Client: The target is a DNA-binding response regulator of the OmpR family from Acetobacteraceae, possibly a single domain of it: MASEFQGRRILVVEDEPLITFLLEDALMIAGAQTVVQAARVAEALSAITTAVSEGGIDAAVIDYSLADGQSALPVADRLATLGVPFVFATGLEASEVNKGQHMNAPVITKPYGPAEVVSCLARIMQRGATD

The starting minibinder is: PSAELRRHLRFHRDMEGSVPRKPGELRRAVEAFNAEFGAIVRTEGDEARKIARLRALVYDFWEENIEALR

Consultant: Every structure and effect on binding here is a computer prediction, not a measurement.

Client: How does I66K, in the binder's third helix, fare?

Consultant: It ranks higher than the start and becomes the parent sequence. Lysine rests against target Pro111 as isoleucine does, and binder Glu67 now reaches that proline too. Lysine may suit this spot because its carbon chain can lie along the ring while its charged tip stays in water.

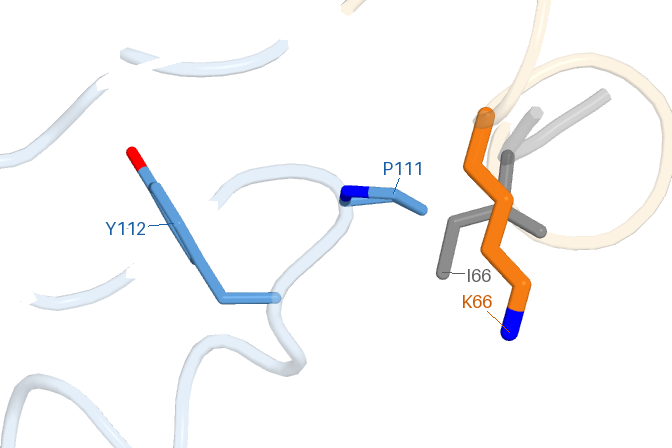
I66K beside target Pro111 and Tyr112, with the old side chain in gray, the new one in orange and target residues in blue. Only one of the repeated predictions is pictured each time, with dashes for its possible hydrogen bonds; only those that persist from model to model count as bonds in the text.

Client: What about W62Y, a turn earlier in that helix?

Consultant: This mutant ranks higher and is carried forward. Tryptophan touches target Leu18, Ile19, Leu22 and Pro111. Tyrosine keeps the leucine contacts and adds a hydrogen bond to the backbone of target Tyr112. That bond plausibly outweighs the lost packing, which includes binder Arg7 against target Asp25.

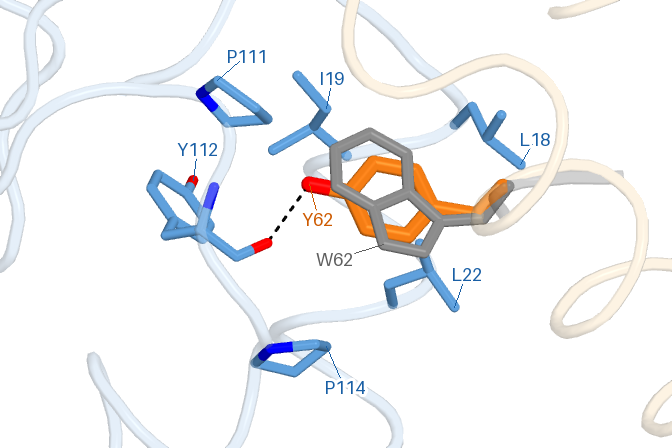
W62Y among target Leu18, Ile19, Leu22, Pro111, Tyr112 and Pro114.

Client: And L69P, at the end of the third helix?

Consultant: It ranks lower, so leucine stays. Binder Leu69 lies against target Glu16 and Leu18, whereas proline finds no lasting partner. Binder Arg70 trades its packing against target Lys110 for a salt bridge to target Glu16, which apparently does not make up for the loss.

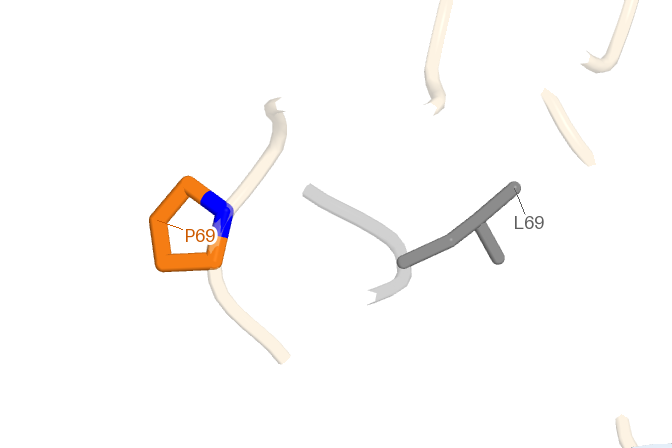
L69P, with the old binder laid onto the new pose and no target residue near enough to draw.

Client: What does S18L do in the first helix?

Consultant: The mutant ranks lower and is set aside. Serine only grazes target Pro17, and leucine makes fuller contact. However, binder Met15 loses that proline, and binder Arg10 loses its salt bridge to target Glu24. The added bulk may unsettle the helix's fit, even though binder Arg70 gains a hydrogen bond to the backbone of target Lys110.

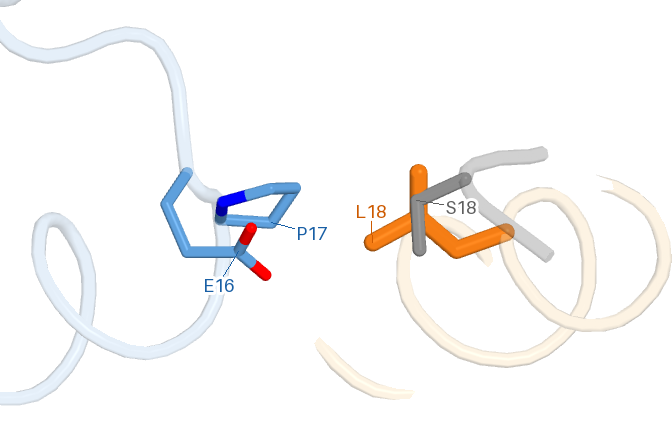
S18L near target Glu16 and Pro17.

Client: How does L69T compare with the parent sequence?

Consultant: It ranks far lower and is dropped. Like proline, threonine fails to hold target Glu16 and Leu18, suggesting that the position needs leucine's nonpolar reach. Binder Met15, Lys22 and Arg70 also lose contacts with target Pro17, Glu16 and Lys110, respectively.

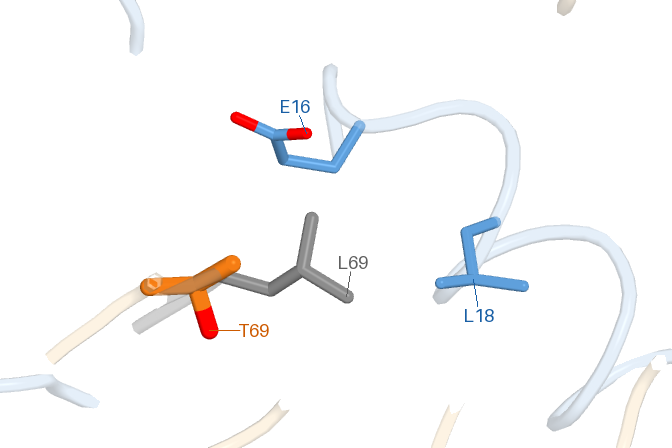
L69T with target Glu16 and Leu18.

Client: What happens with F11Y, in the first helix?

Consultant: That substitution ranks far lower, and phenylalanine remains. Binder Phe11 sits on a hydrophobic patch of target Pro17, Leu18 and Phe21. The mutant cannot be placed reliably on the target, so its contacts are unknown. One possible cause is the cost of burying a hydroxyl without a hydrogen-bond partner.

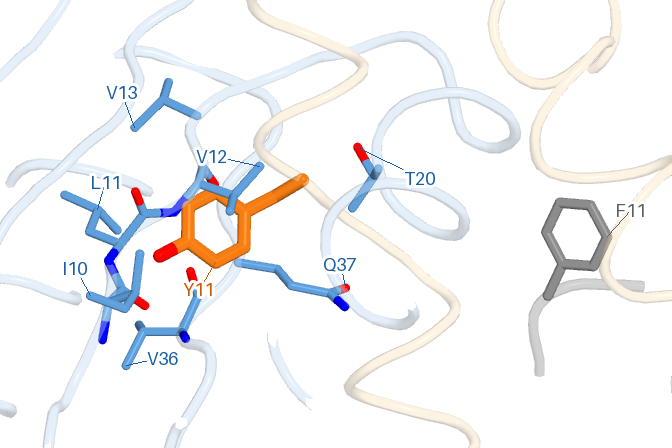
F11Y laid onto the parent's pose, with target residues including Val13, Thr20, Val36 and Gln37.

Client: Where does K66F land?

Consultant: Lower than the parent sequence, which keeps its lysine. Phenylalanine still meets target Pro111, but binder Arg10 loses its salt bridge to target Glu24, and binder Leu69 leaves target Glu16. With both isoleucine and phenylalanine behind lysine, a purely hydrophobic side chain seems less suitable here.

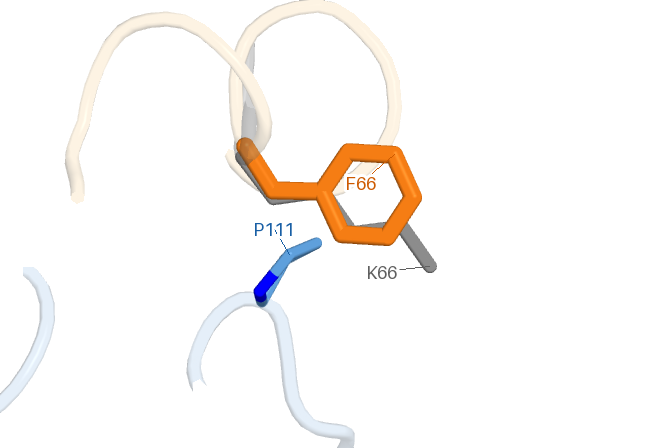
K66F next to target Pro111.

Client: And R10K, in the first helix?

Consultant: It ranks about the same and is not adopted. Arginine's salt bridge to target Glu24 gives way to a faint touch on target Gln37, while binder Arg70 gains a hydrogen bond to the backbone of target Lys110. The salt bridge therefore looks dispensable, and its loss alone probably does not explain S18L or K66F.

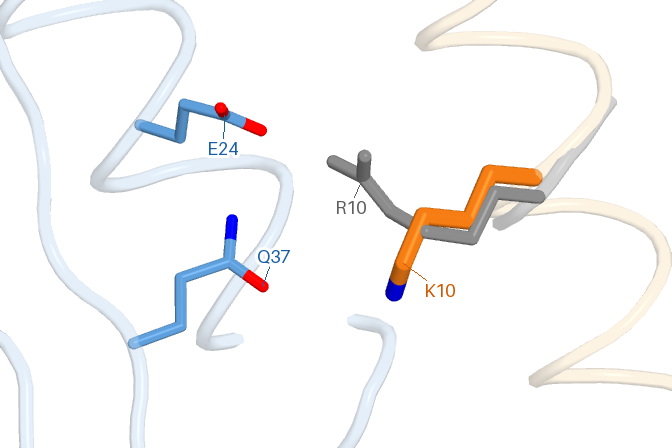
R10K with target Glu24 and Gln37.

Client: What is the effect of F11M?

Consultant: The ranking hardly moves, so the parent sequence stands. Methionine keeps target Phe21 but gives up Pro17 and Leu18. Binder Leu69 also leaves target Leu18, while binder Phe33 and Val58 pick it up, perhaps compensating. Set beside F11Y, this suggests that being nonpolar matters more here than being aromatic.

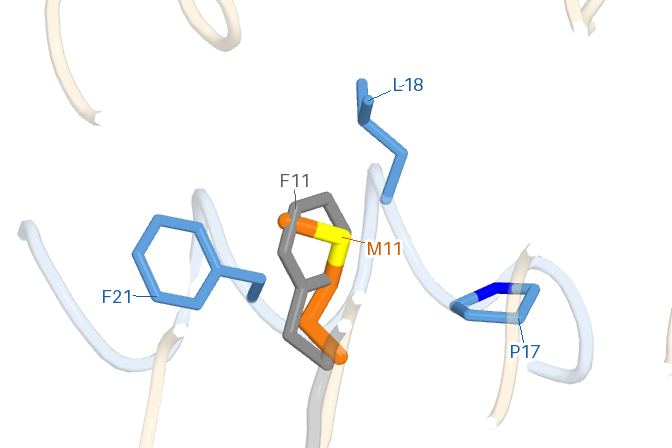
F11M beside target Pro17, Leu18 and Phe21.

Client: How about V58T, in the third helix?

Consultant: This one ranks higher and becomes the parent sequence. Valine touches target Phe21 and Leu22, and threonine only Phe21. Elsewhere, binder Arg7 reaches target Met28, binder Arg55 reaches target Ile29, and binder Arg70 hydrogen-bonds to the backbone of target Lys110, while binder Arg10 loses its salt bridge. Threonine's own contacts do not explain the gain, which may come from a small shift in how the binder sits.

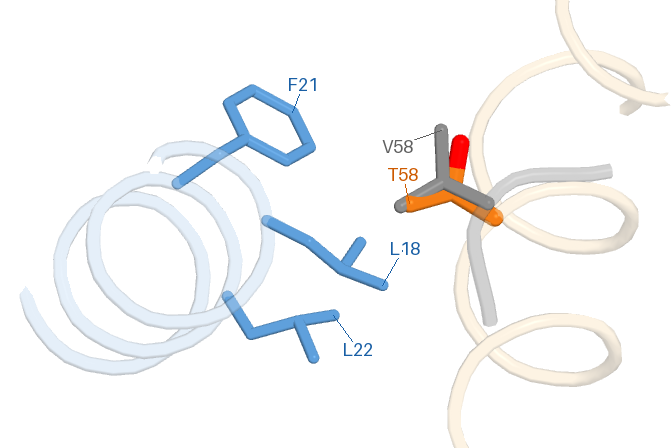
V58T near target Leu18, Phe21 and Leu22.

Client: What does Y62T do?

Consultant: It ranks far lower, so tyrosine is retained. Threonine touches target Leu22 but loses both target Leu18 and the hydrogen bond to the Tyr112 backbone, probably because it is too short. Binder Lys66 and Arg55 also come away from target Pro111 and Ile29, and binder Arg7 moves from target Met28 to Phe21 and Asp25.

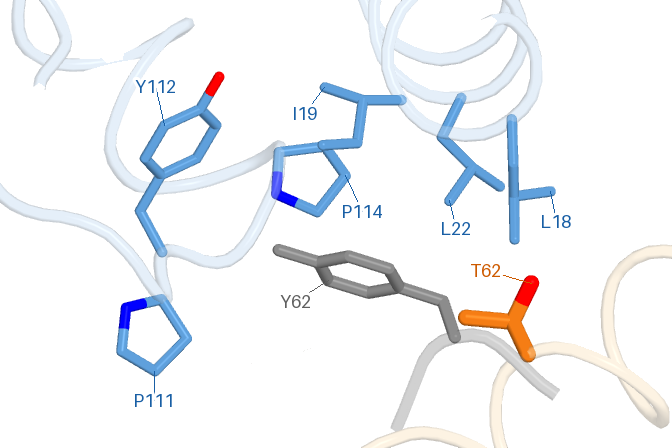
Y62T among target Leu18, Ile19, Leu22, Pro111, Tyr112 and Pro114.

Client: And Y59L, in the same helix?

Consultant: Mutant and parent rank about level, and the parent is kept. Leucine preserves the contact with target Leu22 but cannot make tyrosine's hydrogen bond to target Asp25. Binder Thr58 now touches target Leu22 as well. Covering that leucine seems to be enough here.

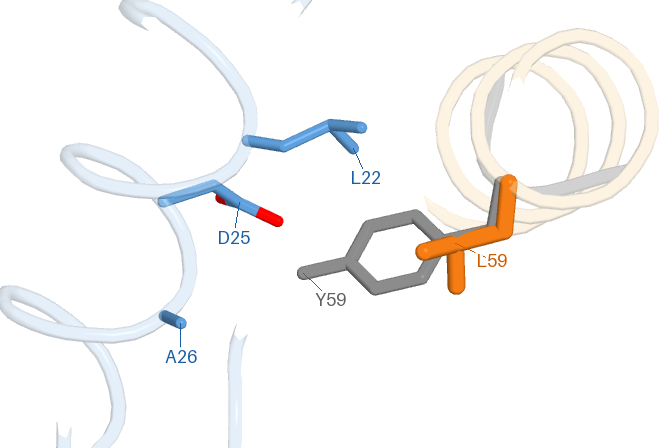
Y59L with target Leu22, Asp25 and Ala26.

Client: What about K22R, in a binder loop?

Consultant: There is little change in rank, and lysine stays. Both side chains form a salt bridge with target Glu16, so either positive group appears to serve.

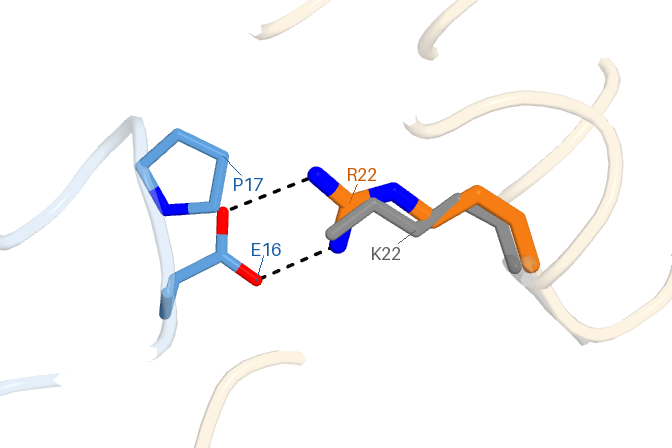
K22R near target Glu16 and Pro17.

Client: How does E67W, in the third helix, come out?

Consultant: About even with the parent sequence, so it is not taken up. Tryptophan lies against target Pro111 as glutamate does. Binder Arg70, though, loses that proline and its hydrogen bonds to the backbones of target Gly91 and Lys110. Either the large ring offsets those losses or the contacts contribute little.

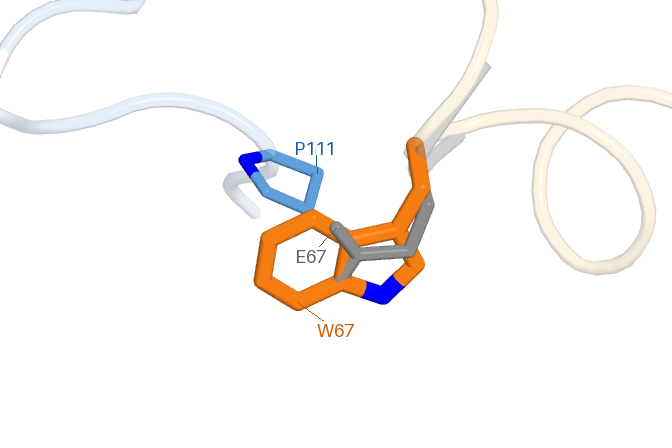
E67W beside target Pro111.

Client: What happens with D14R, in the first helix?

Consultant: The rank is essentially unchanged, and aspartate remains. Aspartate only brushes target Pro17, whereas the longer arginine settles against it and hydrogen-bonds to target Gln37. Those additions bring no clear predicted benefit, perhaps because holding a flexible side chain still has its own cost.

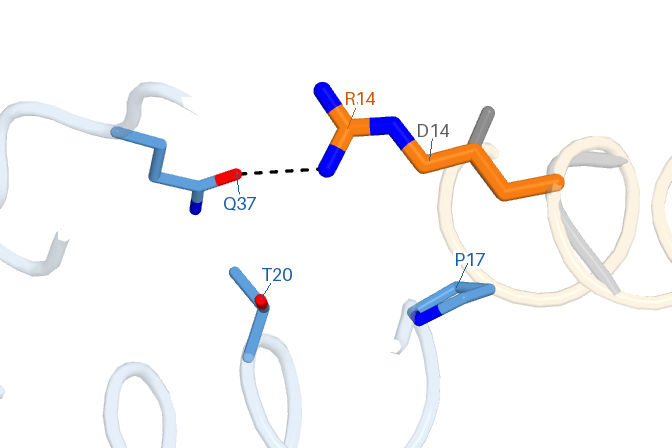
D14R with target Pro17, Thr20 and Gln37.

Client: And F61Y, in the third helix?

Consultant: It ranks alongside the parent sequence and is not carried forward. Either ring contacts target Leu18. The added hydroxyl is tolerated here, unlike at binder position 11, possibly because it can point toward water.

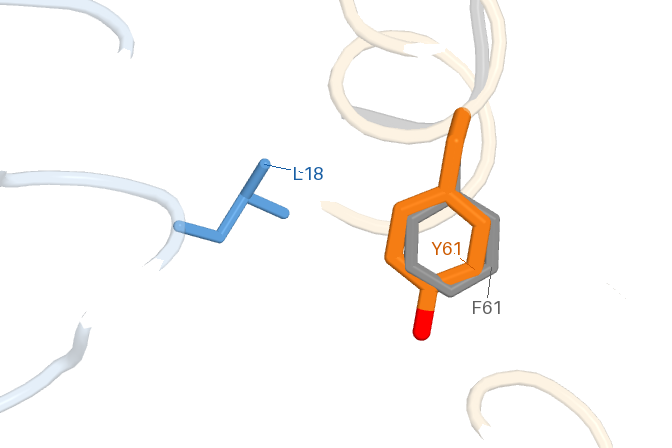
F61Y next to target Leu18.

Client: How does Y62V fare?

Consultant: It ranks far lower, and tyrosine stays. Valine still touches target Leu18 and Leu22, but the hydrogen bond to the backbone of target Tyr112 is gone, and binder Glu67 loses target Pro111. Together with tryptophan and threonine, this suggests that the site prefers a ring that both covers the leucines and carries a hydroxyl to the backbone.

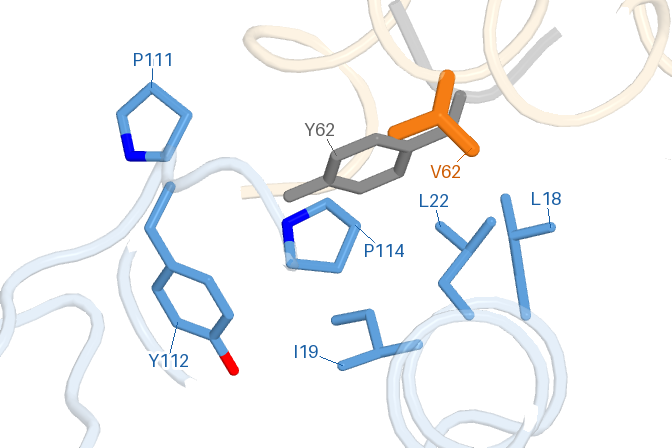
Y62V among target Leu18, Ile19, Leu22, Pro111, Tyr112 and Pro114.

Client: Which design is best overall?

Consultant: The one combining I66K, W62Y and V58T. It ranks far higher than the start, and its interface is predicted with confidence. Its sequence is: PSAELRRHLRFHRDMEGSVPRKPGELRRAVEAFNAEFGAIVRTEGDEARKIARLRALTYDFYEENKEALR

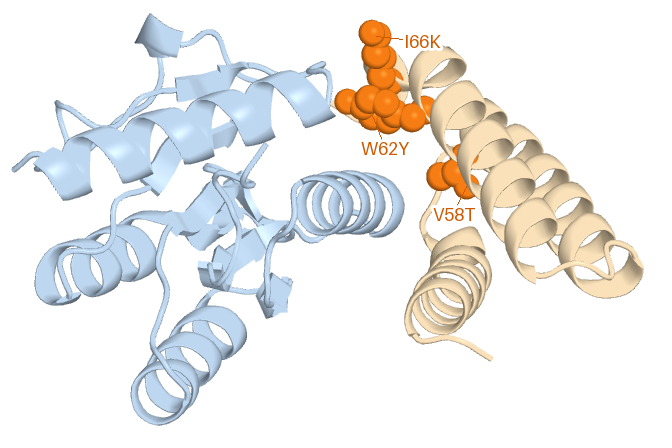
The whole final complex, with the target in pale blue, the binder in pale orange and the side chains that differ from the start as orange spheres.

Client: So what does this target want from a binder?

Consultant: The predictions favor nonpolar cover over target Pro17, Leu18, Phe21 and Leu22, with polar contacts around it. The clearest preferences on the binder are tyrosine at 62, reaching the backbone of target Tyr112, leucine at 69, and phenylalanine or methionine at 11. Lysine is favored at 66, beside target Pro111, and threonine over valine at 58. Binder Lys22 and Arg55 pair with target Glu16 and Asp25, though no mutant here removes either positive charge.

Binder positions 10, 14, 22, 59, 61 and 67 each tolerate the substitution tried, so an extra contact or a bigger side chain does not in itself improve predicted binding. The predictions disfavor short side chains at 62, proline or threonine at 69, tyrosine at 11, leucine at 18 and purely hydrophobic residues at 66.